# A Nanobody at an Arginine: Reading the Interface Residue by Residue

Let's begin with one arginine. It sits on the surface of our target, long and positively charged, and a binder landing here has to deal with it. The target is a DUF2171 domain-containing protein from a Chloroflexota bacterium, and the binder is a nanobody.

Target sequence: MTDAPNEHAPEARADGSPRVGATLAGAGGRRIGRVDAVFADYLLVRTAGLLPVDLYVPRVEVAGEGDRLAVEIGPDEAYARWHRPLKRAPHD

Starting nanobody: EVKLVESGGGLVQPGGSLRLSCAASGSSVSFVLMGWYRQTPGKQRDLVADIMSDGATIYGDSVKGRFTISRDNTKNTVYLQMNSLKPEDTAVYYCYGLIRGRPAYWGQGTQVTVSS

Predicted complex (target, then binder):
């Protein structure tokens, strides 16, 4: 049963999905935002600040799991790429 | 296939220093972020330090000014220089790494004990 020496991090026994509420880090260690929802192909990430916006972050760009998530671009580039001011879902 | 192997743990006096290393095996693997967590028995793990591929670092509050994280991208290796060690730093230190589009990878841990 328990032959694995990977009992060092018990919280990591979940399915490894990104966690709602997790912080998404970006380039320079700068915070992109917080995960509000997890979809099959995207995370919905809400930015911080006085005027928060929603970003649709492709899951293929996200490194990590649970509450440790990162992308390789910074907040300004993330906004430019992943801000979608209209409808709830992509074209599918 | 990707494995992380920690080394450098051990017993050290208060005020002493240790240097932890964590090497990744696996061809052509590029880590977005590598770092260290620590855990004492019965407690939640604490972030010690992260370093991104661009060199940006984040430190846990309790180690700022005493610990320095660095990485060698050519060797997929991350280092933790721990200075001015205190008994409160006693823990198992886990290396971890994040790869784009994948869940986190964790090492098996190395024990650091700070005791007179």
């Amino acid at each position: 049963m328990t032959d694995a020496p990977n009992e060092h991090a018990p919280e990591a026994r979940a399915d490894g999905s990104p966690r709602v509420g997790a912080t998404l880090a970006g380039a320079g260690g700068r915070r992109i935002g917080r995960v509000d929802a997890v979809f099959a192909d995207y995370l919905l990430v809400r930015t911080a600040g006085l005027l928060p916006v929603d970003l649709y972050v492709p899951r293929v760009e996200v490194a990590g799991e649970g509450d440790r998530l990162a992308v390789e671009i910074g907040p300004d580039e993330a906004y430019a790429r992943w801000h979608r001011p209209l409808k709830r879902a992509p074209h599918d | 296939e990707v494995k992380l192997v920690e080394s450098g743990g051990g017993l050290v006096q208060p005020g002493g220093s240790l240097r932890l290393s964590c090497a990744a095996s696996g061809s052509s693997v590029s880590f977005v972020l590598m770092g260290w967590y620590r855990q004492t028995p019965g407690k939640q793990r604490d972030l010690v330090a992260d370093i991104m591929s661009d060199g940006a670092t984040i430190y846990g509050d309790s180690v700022k000014g005493r610990f320095t994280i660095s990485r060698d991208n050519t060797k997929n290796t991350v280092y933790l220089q721990m200075n001015s060690l205190k008994p409160e730093d006693t823990a198992v230190y886990y290396c971890y790494g994040l790869i784009r589009g994948r869940p986190a990878y964790w090492g098996q841990g190395t024990q650091v004990t700070v005791s007179s």

That arginine is the target's R68. In the starting design, the binder's D50 forms a salt bridge with it, and the binder's Y37 and Y96 hydrogen-bond to it. Nearby, the target offers a glycine-rich strand and turn (G26 to G29), a small greasy patch around A63, and acidic residues E61, E65 and E72. The binder reaches these with its three variable loops, CDR1 to CDR3.

Nothing here has been tested at the bench: the structures and the binding outcomes are all computed. Each mutant is compared with the incumbent, the best design so far.

## Around the arginine

Honestly, the S53T+Y96W+L98R mutant looks like a big step backward, as predicted. In the incumbent, the binder's Y96 hydrogen-bonds to the target's R68, L98 lies against A63 and G64, and S53 grazes E72. The mutant's modelled placement is too uncertain to read new contacts. One likely factor is L98R, which puts a charge where a greasy side chain was. The incumbent stays.

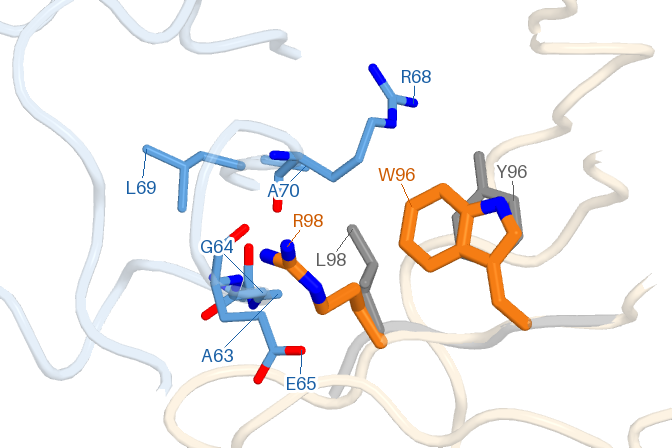
Y96W and L98R laid onto the earlier design's pose, with the old side chains gray, the new ones orange, and target residues including A63, G64 and R68 blue. Only one of the repeated predictions is pictured each time, with dashes for its possible hydrogen bonds; the text counts only contacts that most of the models share.

Curator note: with M52K+A56S+I58S+R102S in place, the binder is predicted to bind the target much worse. In CDR2, M52 rests on the target's G26 and A27, A56 on G28, and I58 lightly on G29; in CDR3, R102 pairs backbone to backbone with G64. None of these can be traced reliably in the mutant. Serine at 58 is smaller and more polar than isoleucine, which may cost greasy contact. We keep the incumbent.

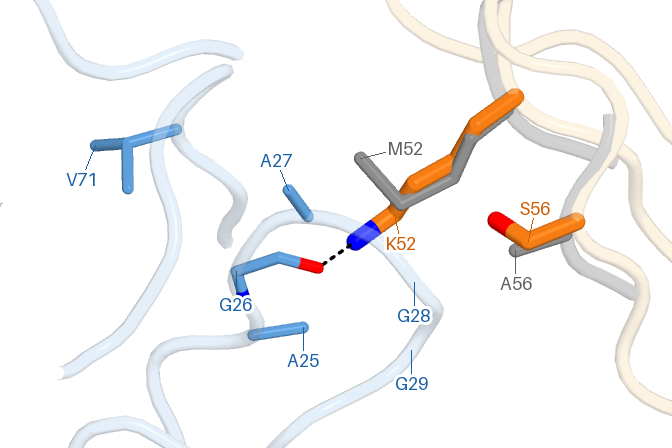
M52K and A56S in close-up beside target residues including G26, A27 and G28.

Our model estimates that G101M strongly diminishes binding. This is a single substitution, so the effect belongs to it. G101, in CDR3, pairs backbone to backbone with the target's V62, and with methionine the model finds no dependable placement. Glycine has no side chain, so the likely problem is bulk. The incumbent is unchanged.

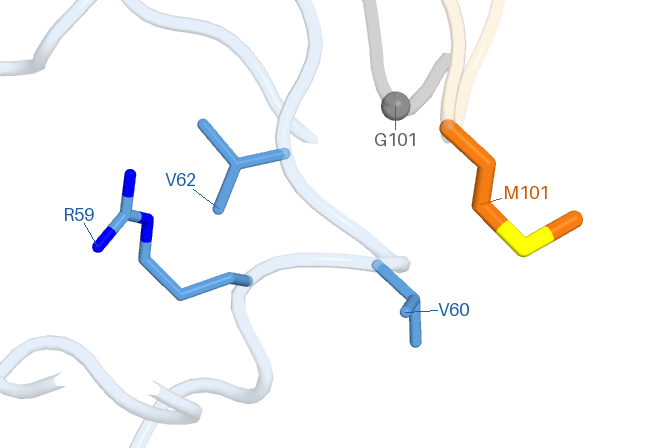
G101M in close-up beside the target's R59, V60 and V62.

Once the Y96R variant is considered, binding is expected to increase relative to the running best. Tyrosine's hydrogen bond to the target's R68 gives way to one from the arginine side chain to R68's backbone. Yet D50 loses its salt bridge with R68, M52 its packing on A27, and A104 its packing on E65. The contacts don't explain this gain. Y96R is carried forward, and this mutant is the new incumbent.

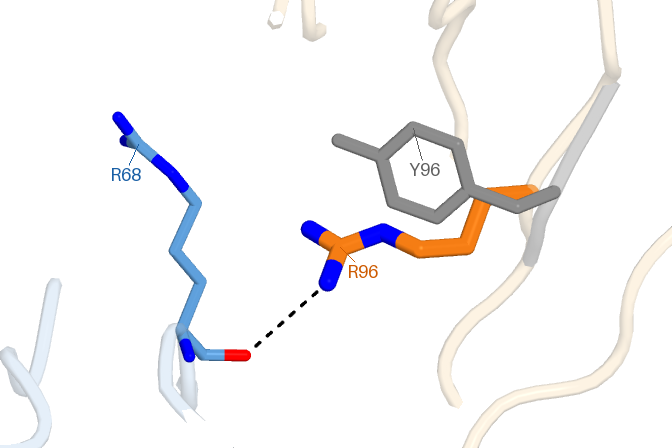
Y96R in close-up beside the target's R68.

## Along the CDR3 loop

The I99T variant of the binder is predicted to lose affinity. Before and after, residue 99 only skims the target's V62, A63 and G64, so the contact list shows no difference. Threonine is more polar than isoleucine, which may suit this greasy neighborhood less. The incumbent holds.

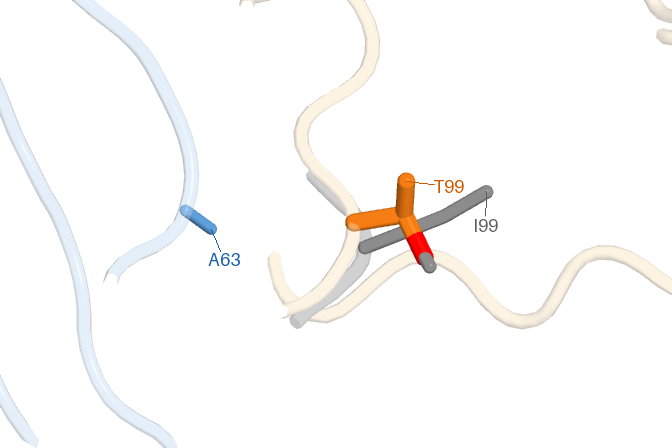
I99T in close-up beside the target's A63.

D54S+L98N+R102H, within the binding region of the binder, is predicted to disfavor binding to the target. The binder settles into a different pose. The D54 side chain had bonded to the backbone of the target's G28; S54 instead uses its own backbone to bond to E72. L98 leaves A63 and G64, and N98 packs on V60 and bonds to its backbone. R102's backbone pairing with G64 disappears, leaving H102 brushing V60. Swapping greasy leucine for polar asparagine may contribute, but the three changes can't be separated. The incumbent stays.

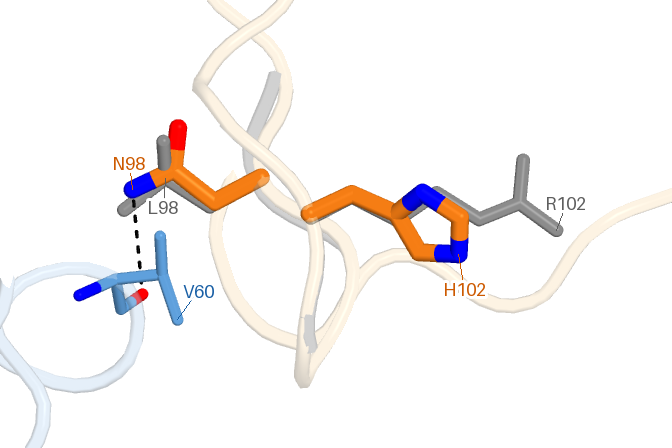
L98N and R102H, with the old binder laid onto the new pose, beside the target's V60.

Honestly, the I58N+R100Y+R102W mutant looks like a large step backward in the predictions. In the incumbent, I58 packs on the target's G29, R100 forms a salt bridge with E61, and R102 pairs with G64 through its backbone. The mutant gives no trustworthy pose. Tyrosine has no positive charge to offer E61, a plausible part of the loss. We move on with the same incumbent.

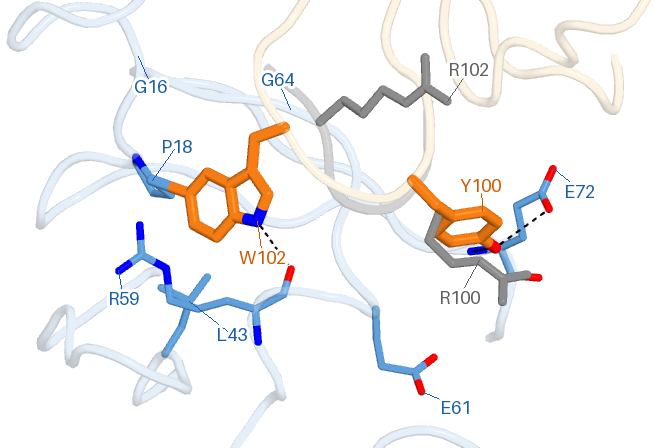
R100Y and R102W in close-up beside target residues including E61, G64 and E72.

Curator note: with R96I+L98F+G101N+A104I in place, the binder is predicted to bind the target much worse. The incumbent's R96 bonds to the backbone of R68, L98 packs on A63 and G64, G101 pairs with V62, and A104 uses its backbone to bond to E65. The new arrangement can't be resolved. Added bulk at 101 and 104 may crowd the loop, though four changes arrive together. The incumbent remains.

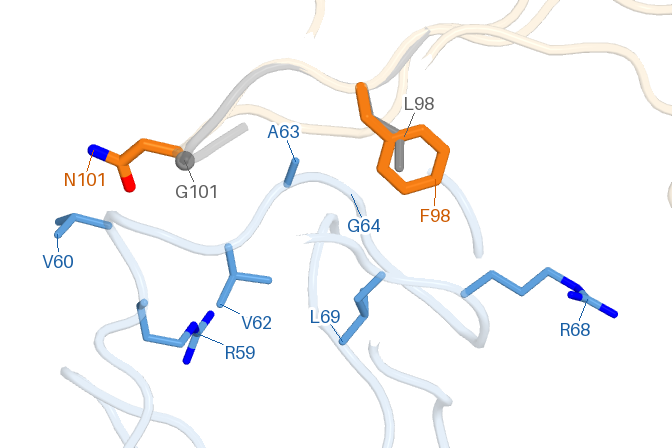
L98F and G101N laid onto the earlier design's pose, beside target residues including V62, A63 and G64.

## From CDR1 to the glycine turn

Our model estimates that L33I strongly diminishes binding. L33, in CDR1, makes only slight contact with the target's A70, and the mutant has no reliable pose. Leucine and isoleucine are both greasy and equal in size, so the contacts don't explain such a large effect. The incumbent stays.

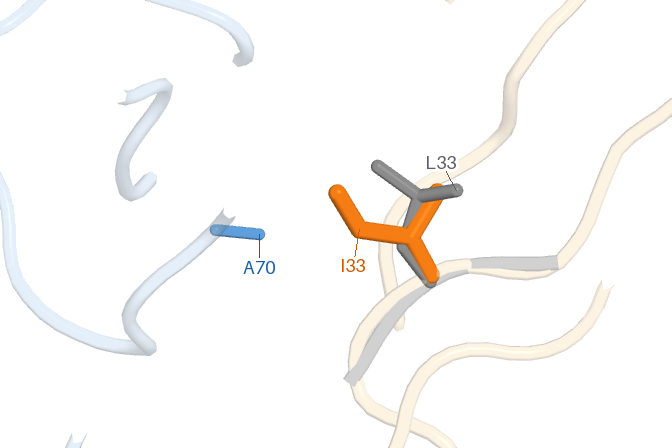
L33I laid onto the earlier design's pose, beside the target's A70.

Once the D54E variant is considered, binding is expected to decrease relative to the running best. The side chain at 54 still hydrogen-bonds to the backbone of the target's G28, but M52 no longer packs on G26. Glutamate keeps the charge and adds length, and that extra length may disturb the fit. D54 stays in the incumbent.

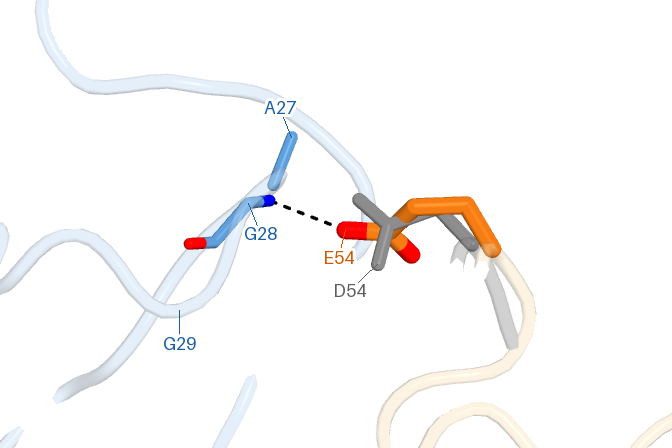
D54E, with the old binder laid onto the new pose, beside the target's A27, G28 and G29.

The V32T+D54A+G101L+A104R variant of the binder is predicted to lose a great deal of affinity. The incumbent has V32 against the target's A63 and E72, D54 bonded to G28, G101 paired with V62, and A104 bonded to E65. None can be followed with confidence in the mutant. Alanine's side chain cannot replace D54's hydrogen bond, one likely cost among four. The incumbent is kept.

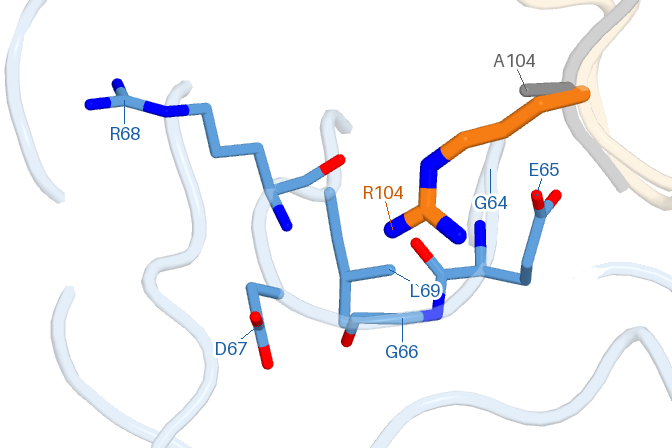
A104R laid onto the earlier design's pose, beside target residues including G64, E65 and R68.

L33H+I99R+G101D+A104F, within the binding region of the binder, is predicted to disfavor binding strongly. These positions sit near the target's A70, the V62 to G64 stretch, V62 and E65 respectively. Again, no pose stands out. Arginine at 99 brings charge to a spot held by a greasy side chain, a possible contributor. No change to the incumbent.

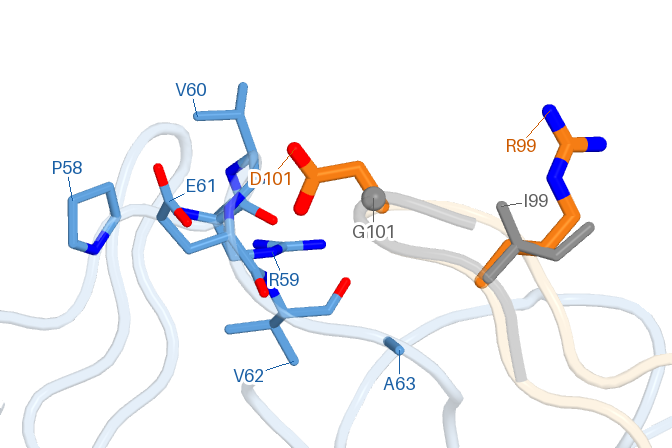
I99R and G101D laid onto the earlier design's pose, beside target residues including E61, V62 and A63.

Honestly, the V32K+D54F+L98A+G101V mutant looks like a big step backward, by prediction. The incumbent's contacts here are V32 with the target's A63 and E72, D54 with G28, L98 with A63 and G64, and G101 with V62. The mutant's binding mode is unclear. Alanine at 98 has less greasy surface than leucine, which may weaken that patch. The incumbent carries on.

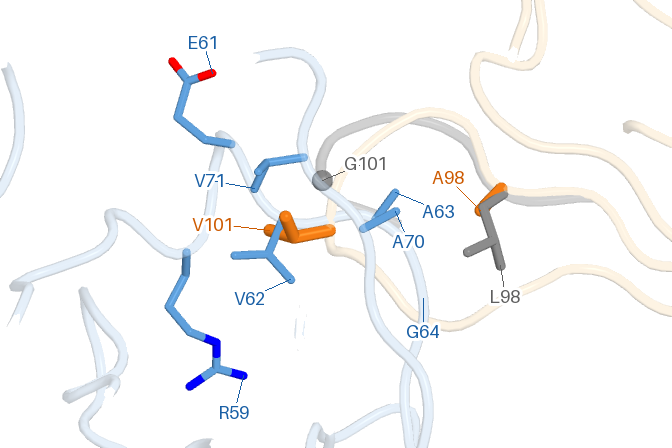
L98A and G101V laid onto the earlier design's pose, beside target residues including V62, A63 and G64.

## CDR2 and the acidic edge

Curator note: with M52R+I58L+R96Y+I99V in place, the binder is predicted to bind the target better. R52 still packs on the target's G26, and its side chain now bonds to the backbones of G26 and V71. L58 trades packing on G29 for a light touch on R68, Y96 also touches R68 lightly, and V99 keeps I99's faint contacts. Elsewhere, D50 regains its salt bridge with R68, L98 packs on R68, and A104 packs on E65. Arginine's long, polar side chain plausibly helps at 52, but the credit is shared. All four substitutions go into the new incumbent.

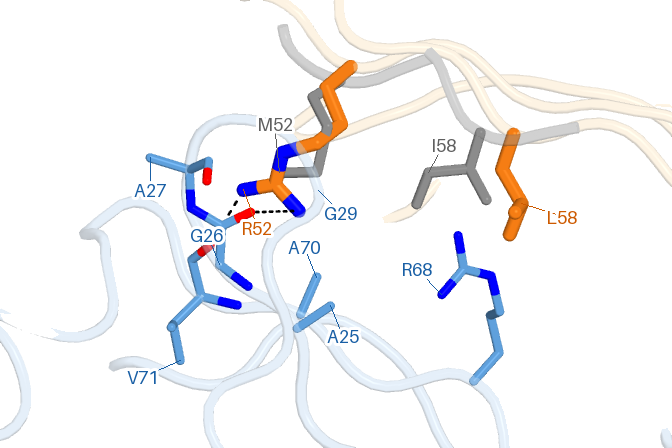
M52R and I58L in close-up beside target residues including G26, G29, R68 and V71.

Our model estimates that A104L strongly diminishes binding. A104 packs on the target's E65 and bonds to it through its backbone; with leucine, no convincing pose emerges. Leucine is much larger than alanine, so crowding is the likely reason. The incumbent keeps A104.

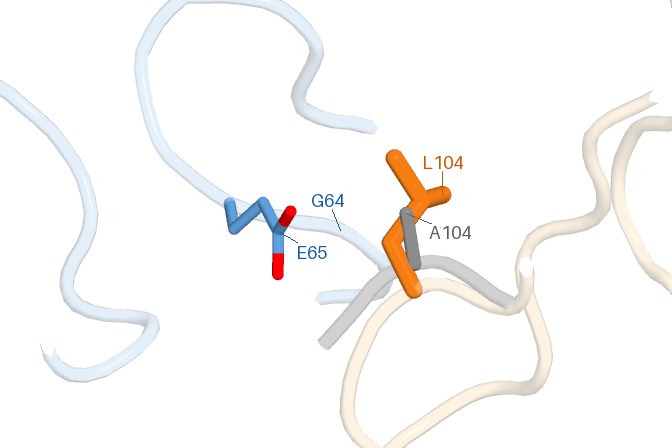
A104L laid onto the earlier design's pose, beside the target's G64 and E65.

Once the L33I+R100K+A104N variant is considered, binding is expected to increase relative to the running best. The pose shifts. I33 packs on the target's A70, K100 forms salt bridges with both E61 and E72 where R100 had only E61, and N104 keeps its backbone bond to E65 while also packing on G64. L58 now packs on R68. The costs are R102's backbone pairing with G64 and P103's packing on E65. Lysine's charge near two acids is a reasonable partial explanation. L33I looked poor alone in an earlier incumbent, so context matters. All three substitutions are carried forward.

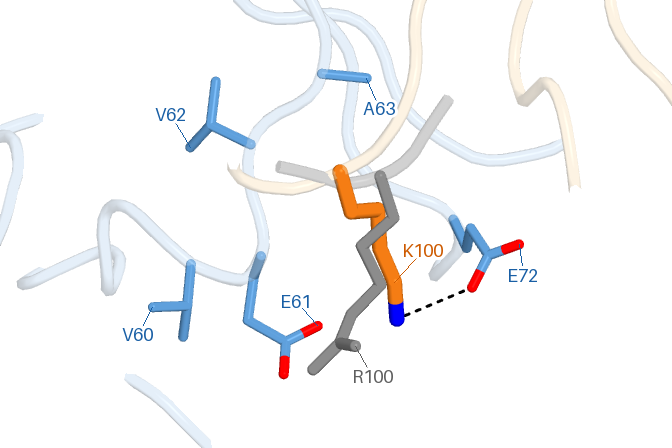
R100K in close-up beside target residues including E61, V62 and E72.

The I33N+R52Q+L58R variant of the binder is predicted to lose a great deal of affinity. N33 has no steady contact with the target, Q52 bonds to the backbones of G26 and G29 rather than G26 and V71, and R58 merely skims R68. The pose shifts: D50 loses its salt bridge with R68, while Y37 gains a hydrogen bond and packing there. N104 swaps its backbone bond to E65 for a side-chain bond to E65's backbone, and stops packing on it. Placing R58 near R68 brings like charges together, which may hurt. The incumbent stands.

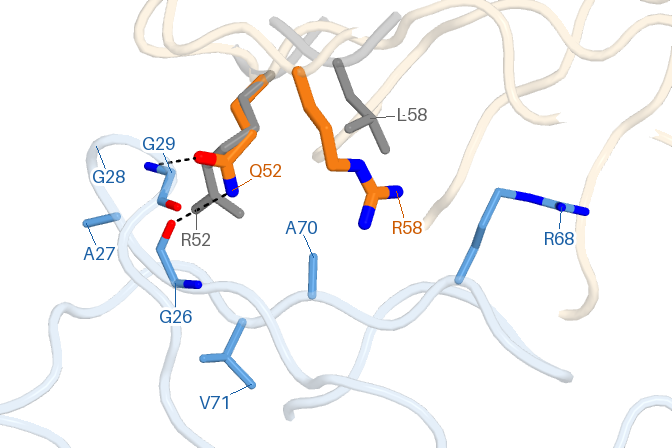
R52Q and L58R in close-up beside target residues including G26, G29, R68 and V71.

I33L+D54R+G101I, within the binding region of the binder, is predicted to disfavor binding strongly. The incumbent's I33 packs on the target's A70, D54 bonds to G28's backbone, and G101 pairs with V62. The mutant's contacts are too uncertain to interpret. Isoleucine adds bulk at the glycine position, a likely problem, though not an isolated one. The incumbent stays.

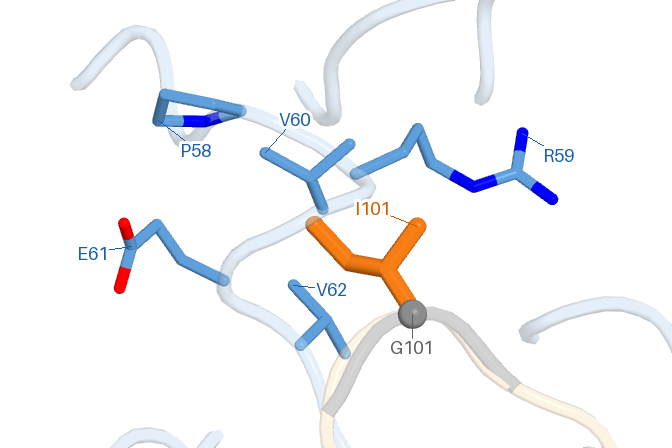
G101I laid onto the earlier design's pose, beside target residues including R59, E61 and V62.

Honestly, the D50N+K100W+G101E mutant looks like a major step backward on the model's reckoning. The incumbent's D50 holds the target's R68, K100 holds E61 and E72, and G101 pairs with V62. No firm pose replaces them. Asparagine and tryptophan both lack the charges behind those salt bridges, a plausible cost. The incumbent is retained.

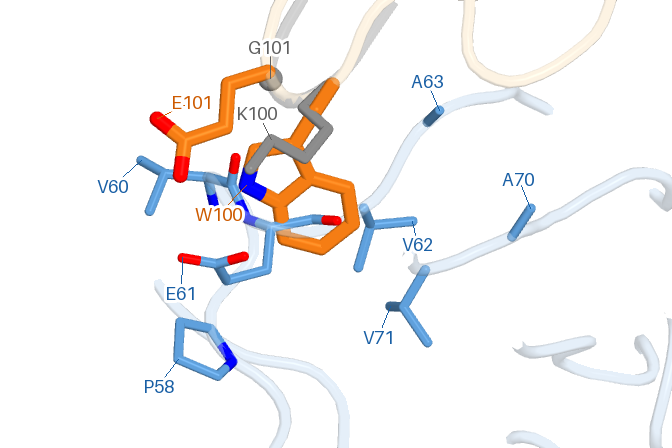
K100W and G101E laid onto the earlier design's pose, beside target residues including E61, V62 and A63.

## The whole interface

The best design overall is the L33I+R100K+A104N mutant, built on the earlier gains and predicted to bind far better than the start. Against the starting design it carries L33I, M52R, I58L, I99V, R100K and A104N; position 96 is tyrosine again.

Final nanobody: EVKLVESGGGLVQPGGSLRLSCAASGSSVSFVIMGWYRQTPGKQRDLVADIRSDGATLYGDSVKGRFTISRDNTKNTVYLQMNSLKPEDTAVYYCYGLVKGRPNYWGQGTQVTVSS

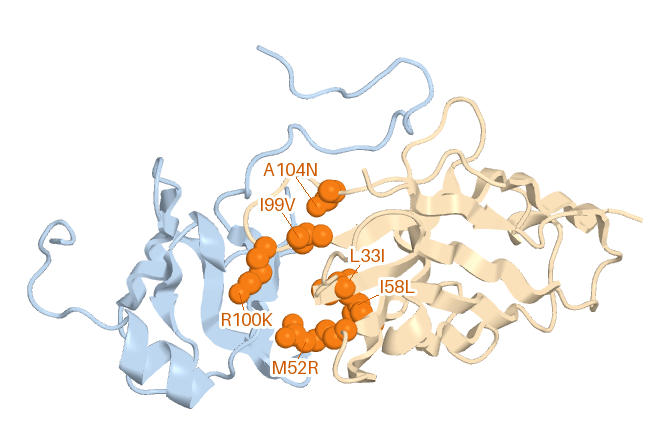
The whole final complex, target pale blue and binder pale orange, with the side chains that differ from the start as orange spheres.

So what does this target want from a binder? The predictions favor matching its charges: an acid at 50 for the target's R68, and a positive side chain at 100 for E61 and E72, with lysine in the best design. At 52, arginine can bond to the strand's backbone, while lysine and glutamine appear only in losing combinations. At 54, keep aspartate: even glutamate, tested alone, is predicted to be worse.

The greasy contacts matter too. The predictions favor leucine at 98 and 58, valine at 32, and a greasy side chain at 99, where threonine alone does worse. Position 33 is less settled, since isoleucine fails alone but belongs to the best design. Position 96 is open as well: arginine helps alone, yet tyrosine returns in a better combination.

Above all, leave G101 alone. Methionine by itself is predicted to be very costly, and every other replacement sits in a losing mutant. At 104, stay small or modest: alanine and asparagine serve, while leucine alone does badly. Most other lessons come from combined substitutions, so treat them as good bets, not settled rules.